Scientist: The target is the heme ABC exporter ATP-binding protein CcmA from Chloroflexota, or possibly one domain of it, and the binder is a 63-residue minibinder.

Target: MASRESSSSNWAVEIQGLTKSFGPRTALRGIDLRITAGNSVAIFGPNGAGKTTLIKILATILKPSSGKIRLGGRDIQKNTEEIRRLVGVITHQTFLYSNLTAYENLDFYSRMFDVPHRRERIHEVLNIVGIPSRIHDRVGTLSRGTQQRISIARLLLSKPRIILLDEPETGLDQQATALLWNALRLEGEEQYTIIHTTHNLARGFETCDRMLILARGEIVFDRERSSMDLTDLTQAYQHFIEVTS

Starting binder: MKDELKDIAVDYMKKGESPETFARKLKKFLKKYGNRSLVEWVIDSLEYVGADKEDLDEVLSML

Computed backbone of the complex, before any changes:
């Protein structure tokens, strides 16, 4: 009796043969990756390994050169508007305009994402990040820490199911980073699917269920956290990335 | 002013307008209000929400 393979249809992220070239330089050389909904994945690798390129493609900021991508079961090229609401991203850019208020920044994005009940949602996300009284302050007059909180609020606006974190520790201070992870635990009725790129092995090991290493545009290591400890991960990283000489 | 610029951006992203049409609306906005830094931020933010970077660079070149 043939079984139905419903587990394969439950991928939050499905990438098949993904490549990306910038003229003669190839940043991604054939990525194959499947992530079960609700799982968190840490992707380690040095600068130039393709981490940011991968994140930008999944966030629809950058087009792939070839390959197939499905997010939440939807082809990324055929469902762009739905994908934009599904995905929340933190990169080194805040995407905040300093001469607009926190409210005005979030209102712009709420319109782009077709957020229902926009006014109420904007207040809700600013409450989640602990700055409800700052809603009408111009972003440029706010501390860096407050601006980081607004950037987290921006990520939460559309109630995304897939969270993309591109080395968030370099753009967020310790308090904002803790707030981000706490918000991801409390926001939503189901666990988020998280892709966390970082070169900080300890941080990625602490926060994610699955450990990947990306080198020269290829996934060279892929293991569950439960099958190893931090020493094992460190040894794998040295083997695939660092040269003993 | 701010609502008008947001409407221009929404039309571009949601209604499949060409880069040329988008640039024309932005030029009209700039002539009326003169706020180039806000216009440039809007263009940059559209990359974040999935607009084609080459198309956005074309728009910038027309301004």
């Amino acid at each position: 009796m043939a079984s139905r393979e419903s587990s394969s249809s439950n991928w939050a992220v499905e990438i098949q043969g993904l490549t990306k070239s910038f003229g003669p330089r190839t940043a991604l050389r054939g990525i194959d990756l499947r992530i079960t909904a609700g799982n968190s994945v840490a992707i380690f690798g040095p600068n130039g390994a393709g981490k940011t390129t991968l994140i930008k493609i999944l966030a629809t900021i950058l087009k792939p050169s070839s390959g197939k991508i499905r997010l939440g079961g939807r082809d990324i090229q055929k469902n762009t508007e739905e994908i934009r609401r599904l995905v929340g991203v933190i990169t080194h850019q805040t995407f905040l305009y300093s001469n607009l208020t926190a409210y005005e920044n979030l209102d712009f994005y709420s319109r782009m994402f077709d957020v229902p009940h926009r006014r109420e949602r904007i207040h809700e996300v600013l409450n989640i990040v602990g700055i409800p009284s700052r809603i009408h302050d111009r972003v440029g007059t706010l501390s860096r820490g407050t601006q980081q909180r607004i950037s987290i609020a921006r990520l939460l606006l559309s109630k995304p199911r897939i969270i993309l974190l591109d080395e968030p520790e370099t753009g967020l201070d310790q308090q904002a980073t803790a707030l981000l992870w706490n918000a991801l635990r409390l926001e939503g009725e189901e666990q988020y699917t998280i892709i966390h790129t970082t070169h900080n092995l300890a941080r990625g090991f602490e926060t994610c269920d699955r450990m990947l290493i990306l080198a020269r545009g290829e996934i060279v290591f892929d293991r569950e956290r439960s099958s190893m400890d931090l020493t094992d991960l460190t040894q794998a990283y040295q083997h695939f990335i660092e040269v003993t000489s | 002013m701010k609502d008008e610029l947001k409407d221009i951006a929404v039309d571009y992203m949601k209604k499949g307008e060409s880069p040329e049409t988008f640039a024309r609306k932005l030029k009209k906005f700039l002539k009326k209000y003169g706020n180039r830094s806000l216009v440039e931020w809007v263009i940059d933010s559209l990359e974040y929400v999935g607009a084609d970077k080459e198309d956005l660079d074309e728009v910038l070149s027309m301004l």

Where is the site?

Colleague: The binder's first and third helices cover a hydrophobic patch including target Phe95, Tyr97, Leu100, Phe108, Tyr109 and Met112, bordered by charged residues. All structures and outcomes here are computed, with nothing measured in a lab.

Scientist: What does editing the binder with Y48F+V49F do?

Colleague: Predicted binding is essentially unchanged, so the starting design remains the baseline. In the third helix, binder position 48 loses its hydrogen bond to target Arg154 but reaches Ile61, while position 49 keeps the same partners.

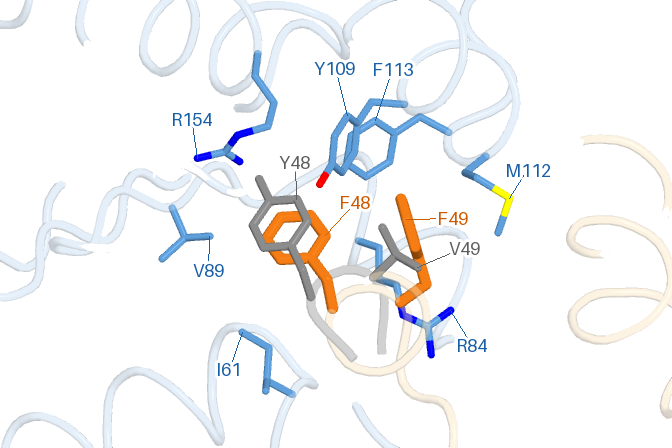
Y48F and V49F near target Tyr109, Met112 and Arg154, with old side chains gray, new ones orange and target residues blue. These views use one predicted model apiece and draw its polar contacts as dashes; the text goes by what most predictions agree on, which may be fewer bonds.

Scientist: And D3R+L46K?

Colleague: Computed binding goes down sharply, with no reliable placement. Binder Asp3 had a salt bridge to target Arg111, which arginine would probably repel. Lys46 puts a charge where leucine grazed target Phe108 and Met112.

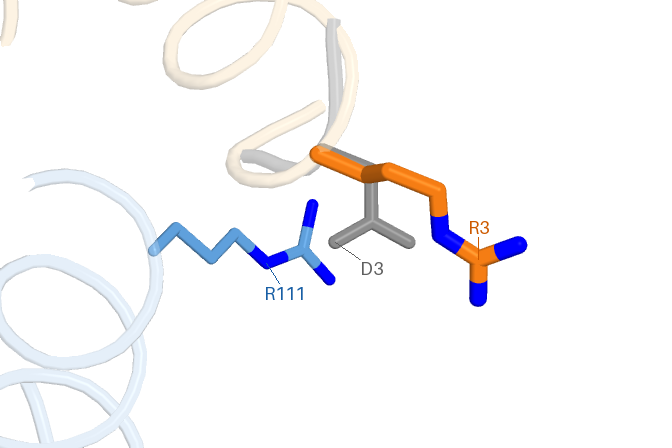
D3R near target Arg111, overlaid on the earlier pose.

Scientist: What about D3Q+D7N?

Colleague: This mutant comes out far behind in the prediction, its position uncertain. Both first-helix aspartates paired with target Arg111, and neutral amides cannot replace that charge attraction.

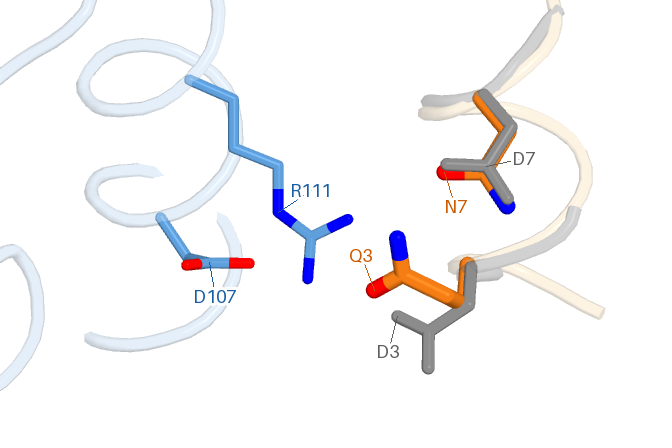
D3Q and D7N near target Asp107 and Arg111, overlaid on the earlier pose.

Scientist: How does A9M+V42H fare?

Colleague: Predicted binding is greatly reduced, again without a dependable structure. Binder Val42 rested against target Phe108 and Ala9 skimmed it, so larger side chains may crowd that ring.

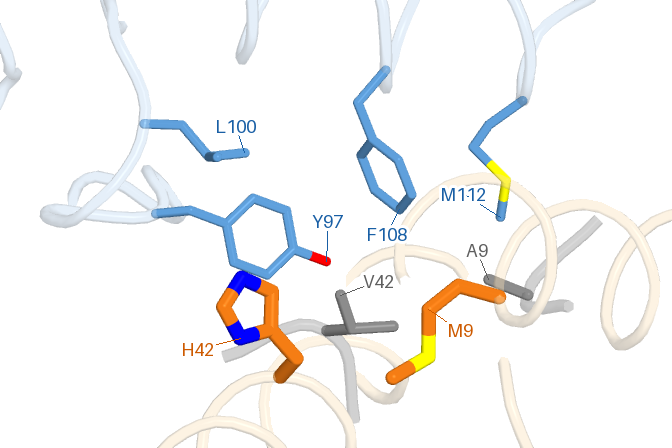
V42H and A9M near target Phe108 and Met112.

Scientist: And K2Y+A51F?

Colleague: Computed binding goes up greatly, making this the baseline. In the first helix, binder Tyr2 gives up lysine's salt bridge to target Glu104, but touches Phe108 and hydrogen-bonds to Asp107 and the backbone of Glu104 and Phe108. In the binder's loop, Phe51 lies against target Arg84, which alanine hardly reached. Either ring could contribute by covering more surface.

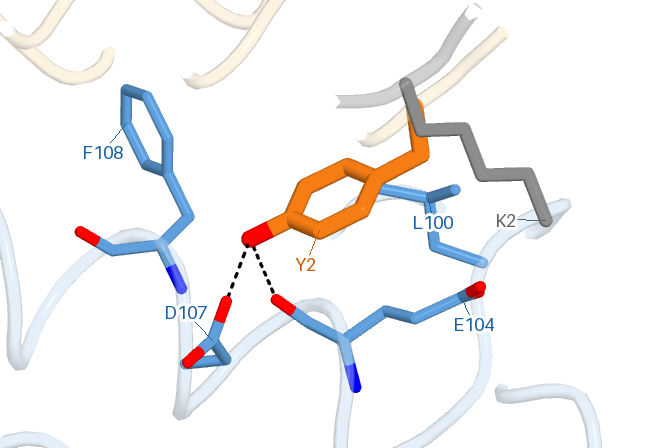
K2Y among target Leu100, Glu104, Asp107 and Phe108.

Scientist: What happens with K6W+Y48M?

Colleague: It falls far behind in the prediction. Binder Trp6 touches more of the target, but neighbouring Tyr2 loses its hydrogen bonds. Met48 keeps only target Phe95, losing tyrosine's bonds to Arg154 and the Val89 backbone.

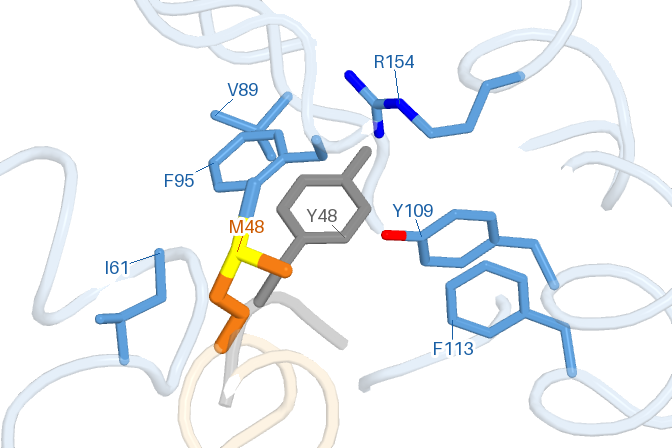
Y48M near target Val89, Phe95 and Arg154.

Scientist: And N35I+F51W?

Colleague: Predicted binding holds about level, and the baseline stays. Binder Ile35 cannot make asparagine's hydrogen bond to target Tyr97, while Trp51 meets target Arg84 as phenylalanine did.

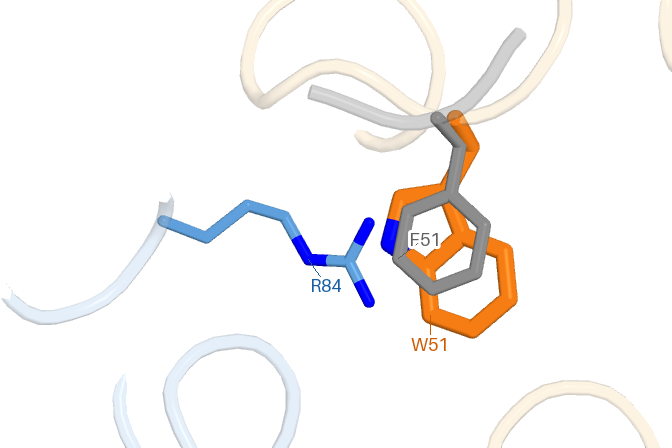
F51W beside target Arg84.

Scientist: What about Y2K+Y48M?

Colleague: Computed binding drops steeply. Binder Lys2 regains the salt bridge to target Glu104 but loses tyrosine's hydrogen bonds and Phe108 contact. Met48 touches target Phe95, Tyr109 and Arg154 without hydrogen bonding. Either lost ring could matter.

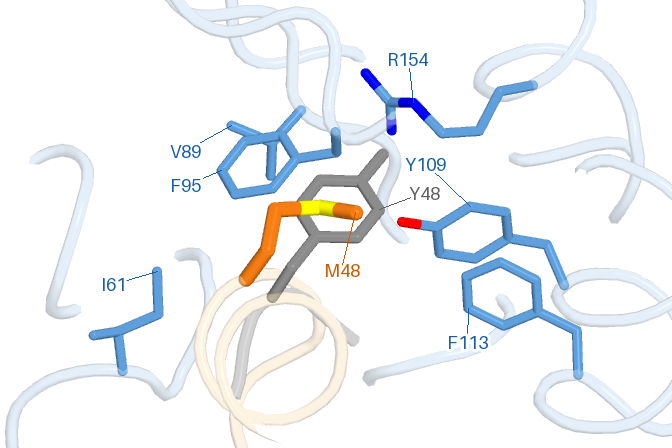
Y48M near target Phe95, Tyr109 and Arg154.

Scientist: And G50T+K53V?

Colleague: Predicted binding is much reduced. Binder Val53 gains contact with target Ile61, and Thr50, like glycine, only brushes the target, yet distant Tyr2 loses its Asp107 and Phe108 contacts. Perhaps the loop needs glycine's flexibility, but the local contacts don't explain it.

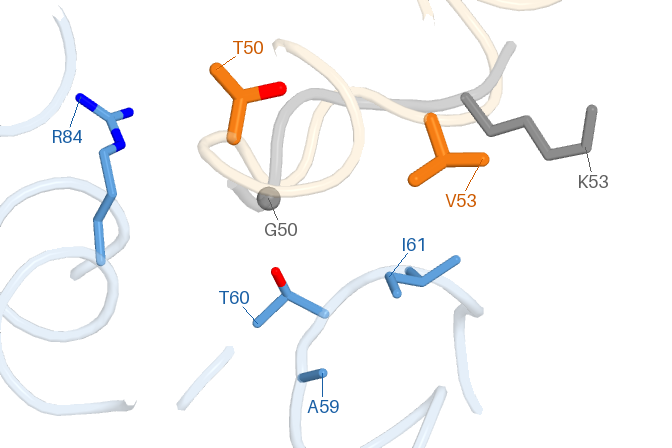
G50T and K53V near target Thr60, Ile61 and Arg84.

Scientist: How about E47V+Y48F?

Colleague: It comes out ahead in the prediction and becomes the baseline. Binder Phe48 loses tyrosine's hydrogen bonds but adds target Ile61, and Val47 removes a charge beside that residue. A less polar surface may suit this corner, though Y48F with V49F made little difference earlier.

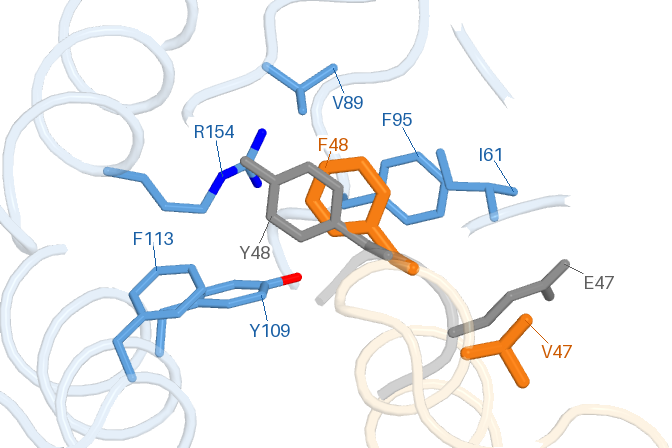
Y48F and E47V near target Ile61, Phe95 and Arg154.

Scientist: And L46F+F51E?

Colleague: Computed binding goes down a long way. Binder Glu51 forms a salt bridge with target Arg84, but gives up the ring's packing. Phe46 still touches target Met112, though its bulk may disturb the fit, since binder Ser45 loses its hydrogen bond to target Tyr109.

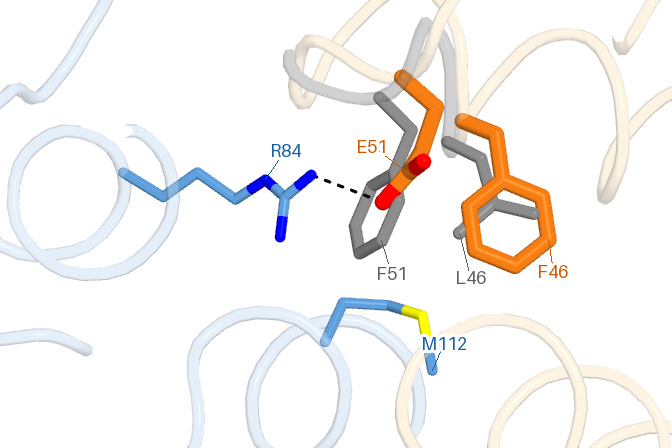
L46F and F51E near target Met112 and Arg84.

Scientist: What does Y2V+F48Y do?

Colleague: Predicted binding is heavily reduced. Binder Tyr48 recovers its hydrogen bond to target Arg154, but Val2 only grazes target Leu100. I suspect position 2 more, since an earlier baseline accommodated Tyr48.

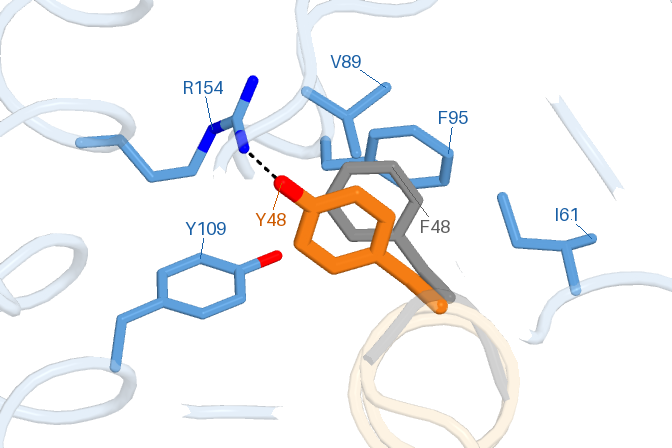
F48Y near target Phe95 and Arg154.

Scientist: And A9S+V49I?

Colleague: Predicted binding is improved, and both edits join the baseline. Binder Ser9 touches target Met112 instead of Phe108. Ile49 loses target Arg84 but keeps Tyr109, Met112 and Phe113. Its extra carbon may fill that hydrophobic space better, though the contacts don't settle the cause.

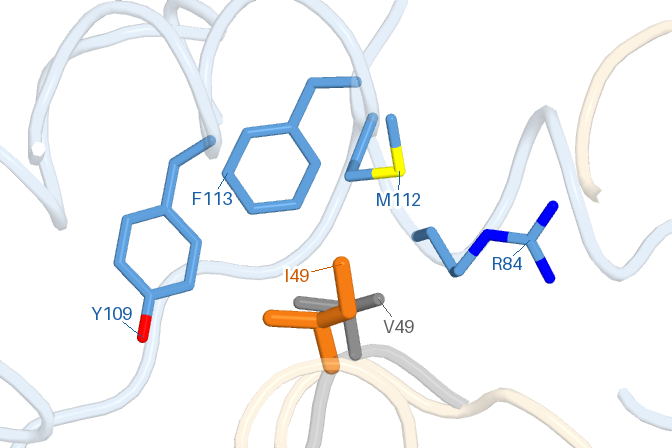
V49I among target Arg84, Tyr109, Met112 and Phe113.

Scientist: What about K14N+F48E?

Colleague: This mutant ends up far behind in the prediction. Binder Asn14 loses lysine's salt bridge to target Asp114. Glu48 keeps only target Phe95, losing Val89 and Arg154, and a charge probably suits that largely nonpolar spot poorly.

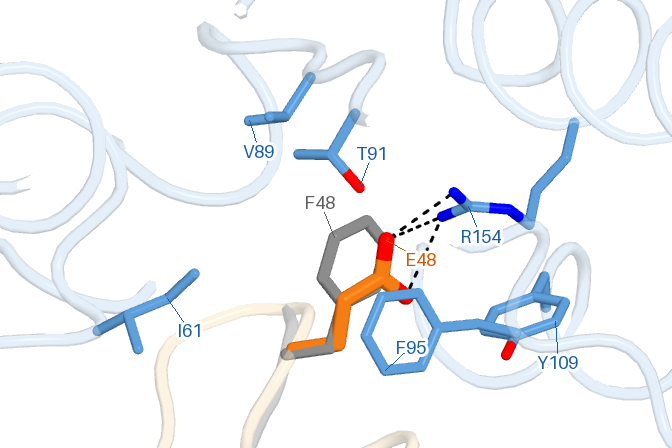
F48E near target Val89, Phe95 and Arg154.

Scientist: And L38R+F51Y?

Colleague: Computed binding falls sharply. Binder Tyr51 adds a hydrogen bond to target Arg84, but Arg38 loses leucine's contact with target Leu100 and its backbone bond to Tyr97. The charge on that hydrophobic patch seems the likelier cause.

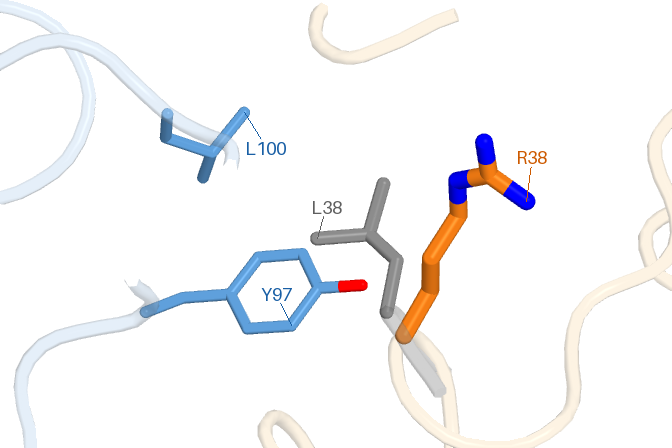
L38R beside target Tyr97 and Leu100.

Scientist: How does Y2R+V42Y fare?

Colleague: Predicted binding is greatly reduced, with no trustworthy placement. The binder loses the Tyr2 ring and hydroxyl, while Tyr42 may be too large for valine's place against target Phe108.

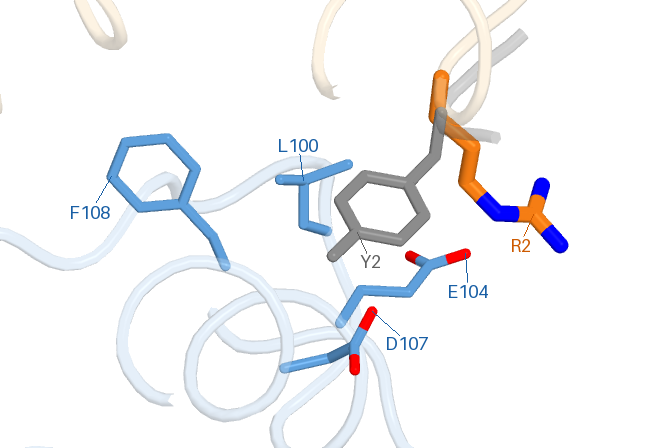
Y2R near target Leu100, Glu104, Asp107 and Phe108.

Scientist: Which design is best overall?

Colleague: The one carrying K2Y+A9S+E47V+Y48F+V49I+A51F. Its predicted binding is far better than the start's, with a confidently modelled interface.

Its sequence: MYDELKDISVDYMKKGESPETFARKLKKFLKKYGNRSLVEWVIDSLVFIGFDKEDLDEVLSML

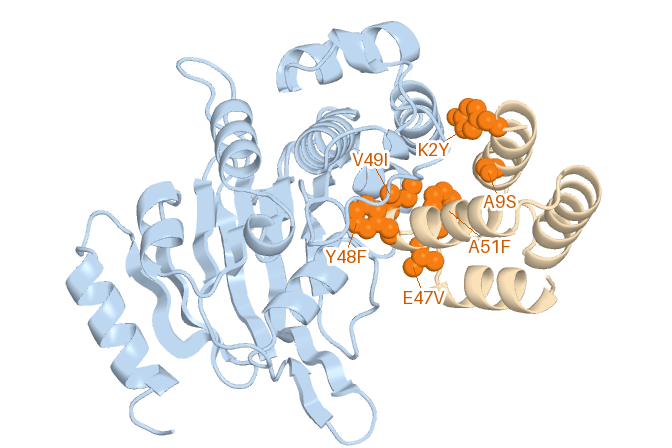
The final complex, with the target pale blue, the binder pale orange and changed side chains as orange spheres.

Scientist: So what does this target want from a binder?

Colleague: The predictions favor a hydrophobic core, with binder Leu38, Trp41, Val42, Leu46 and Ile49 covering target Tyr97, Leu100, Phe108, Tyr109 and Met112. They favor aromatic rings around it: binder Tyr2 hydrogen-bonding near target Asp107, Phe48 against target Phe95, and Phe51 or Trp51 on target Arg84. The best design also has a small residue at binder position 9, valine at 47, glycine at 50 and Lys14 paired with target Asp114.

Because edits come in pairs, single-position lessons are inferences. Still, the predictions argue against replacing binder Tyr2, enlarging Val42, placing charges at 38, 46 or 48, or trading the rings at 2 and 51 for salt bridges.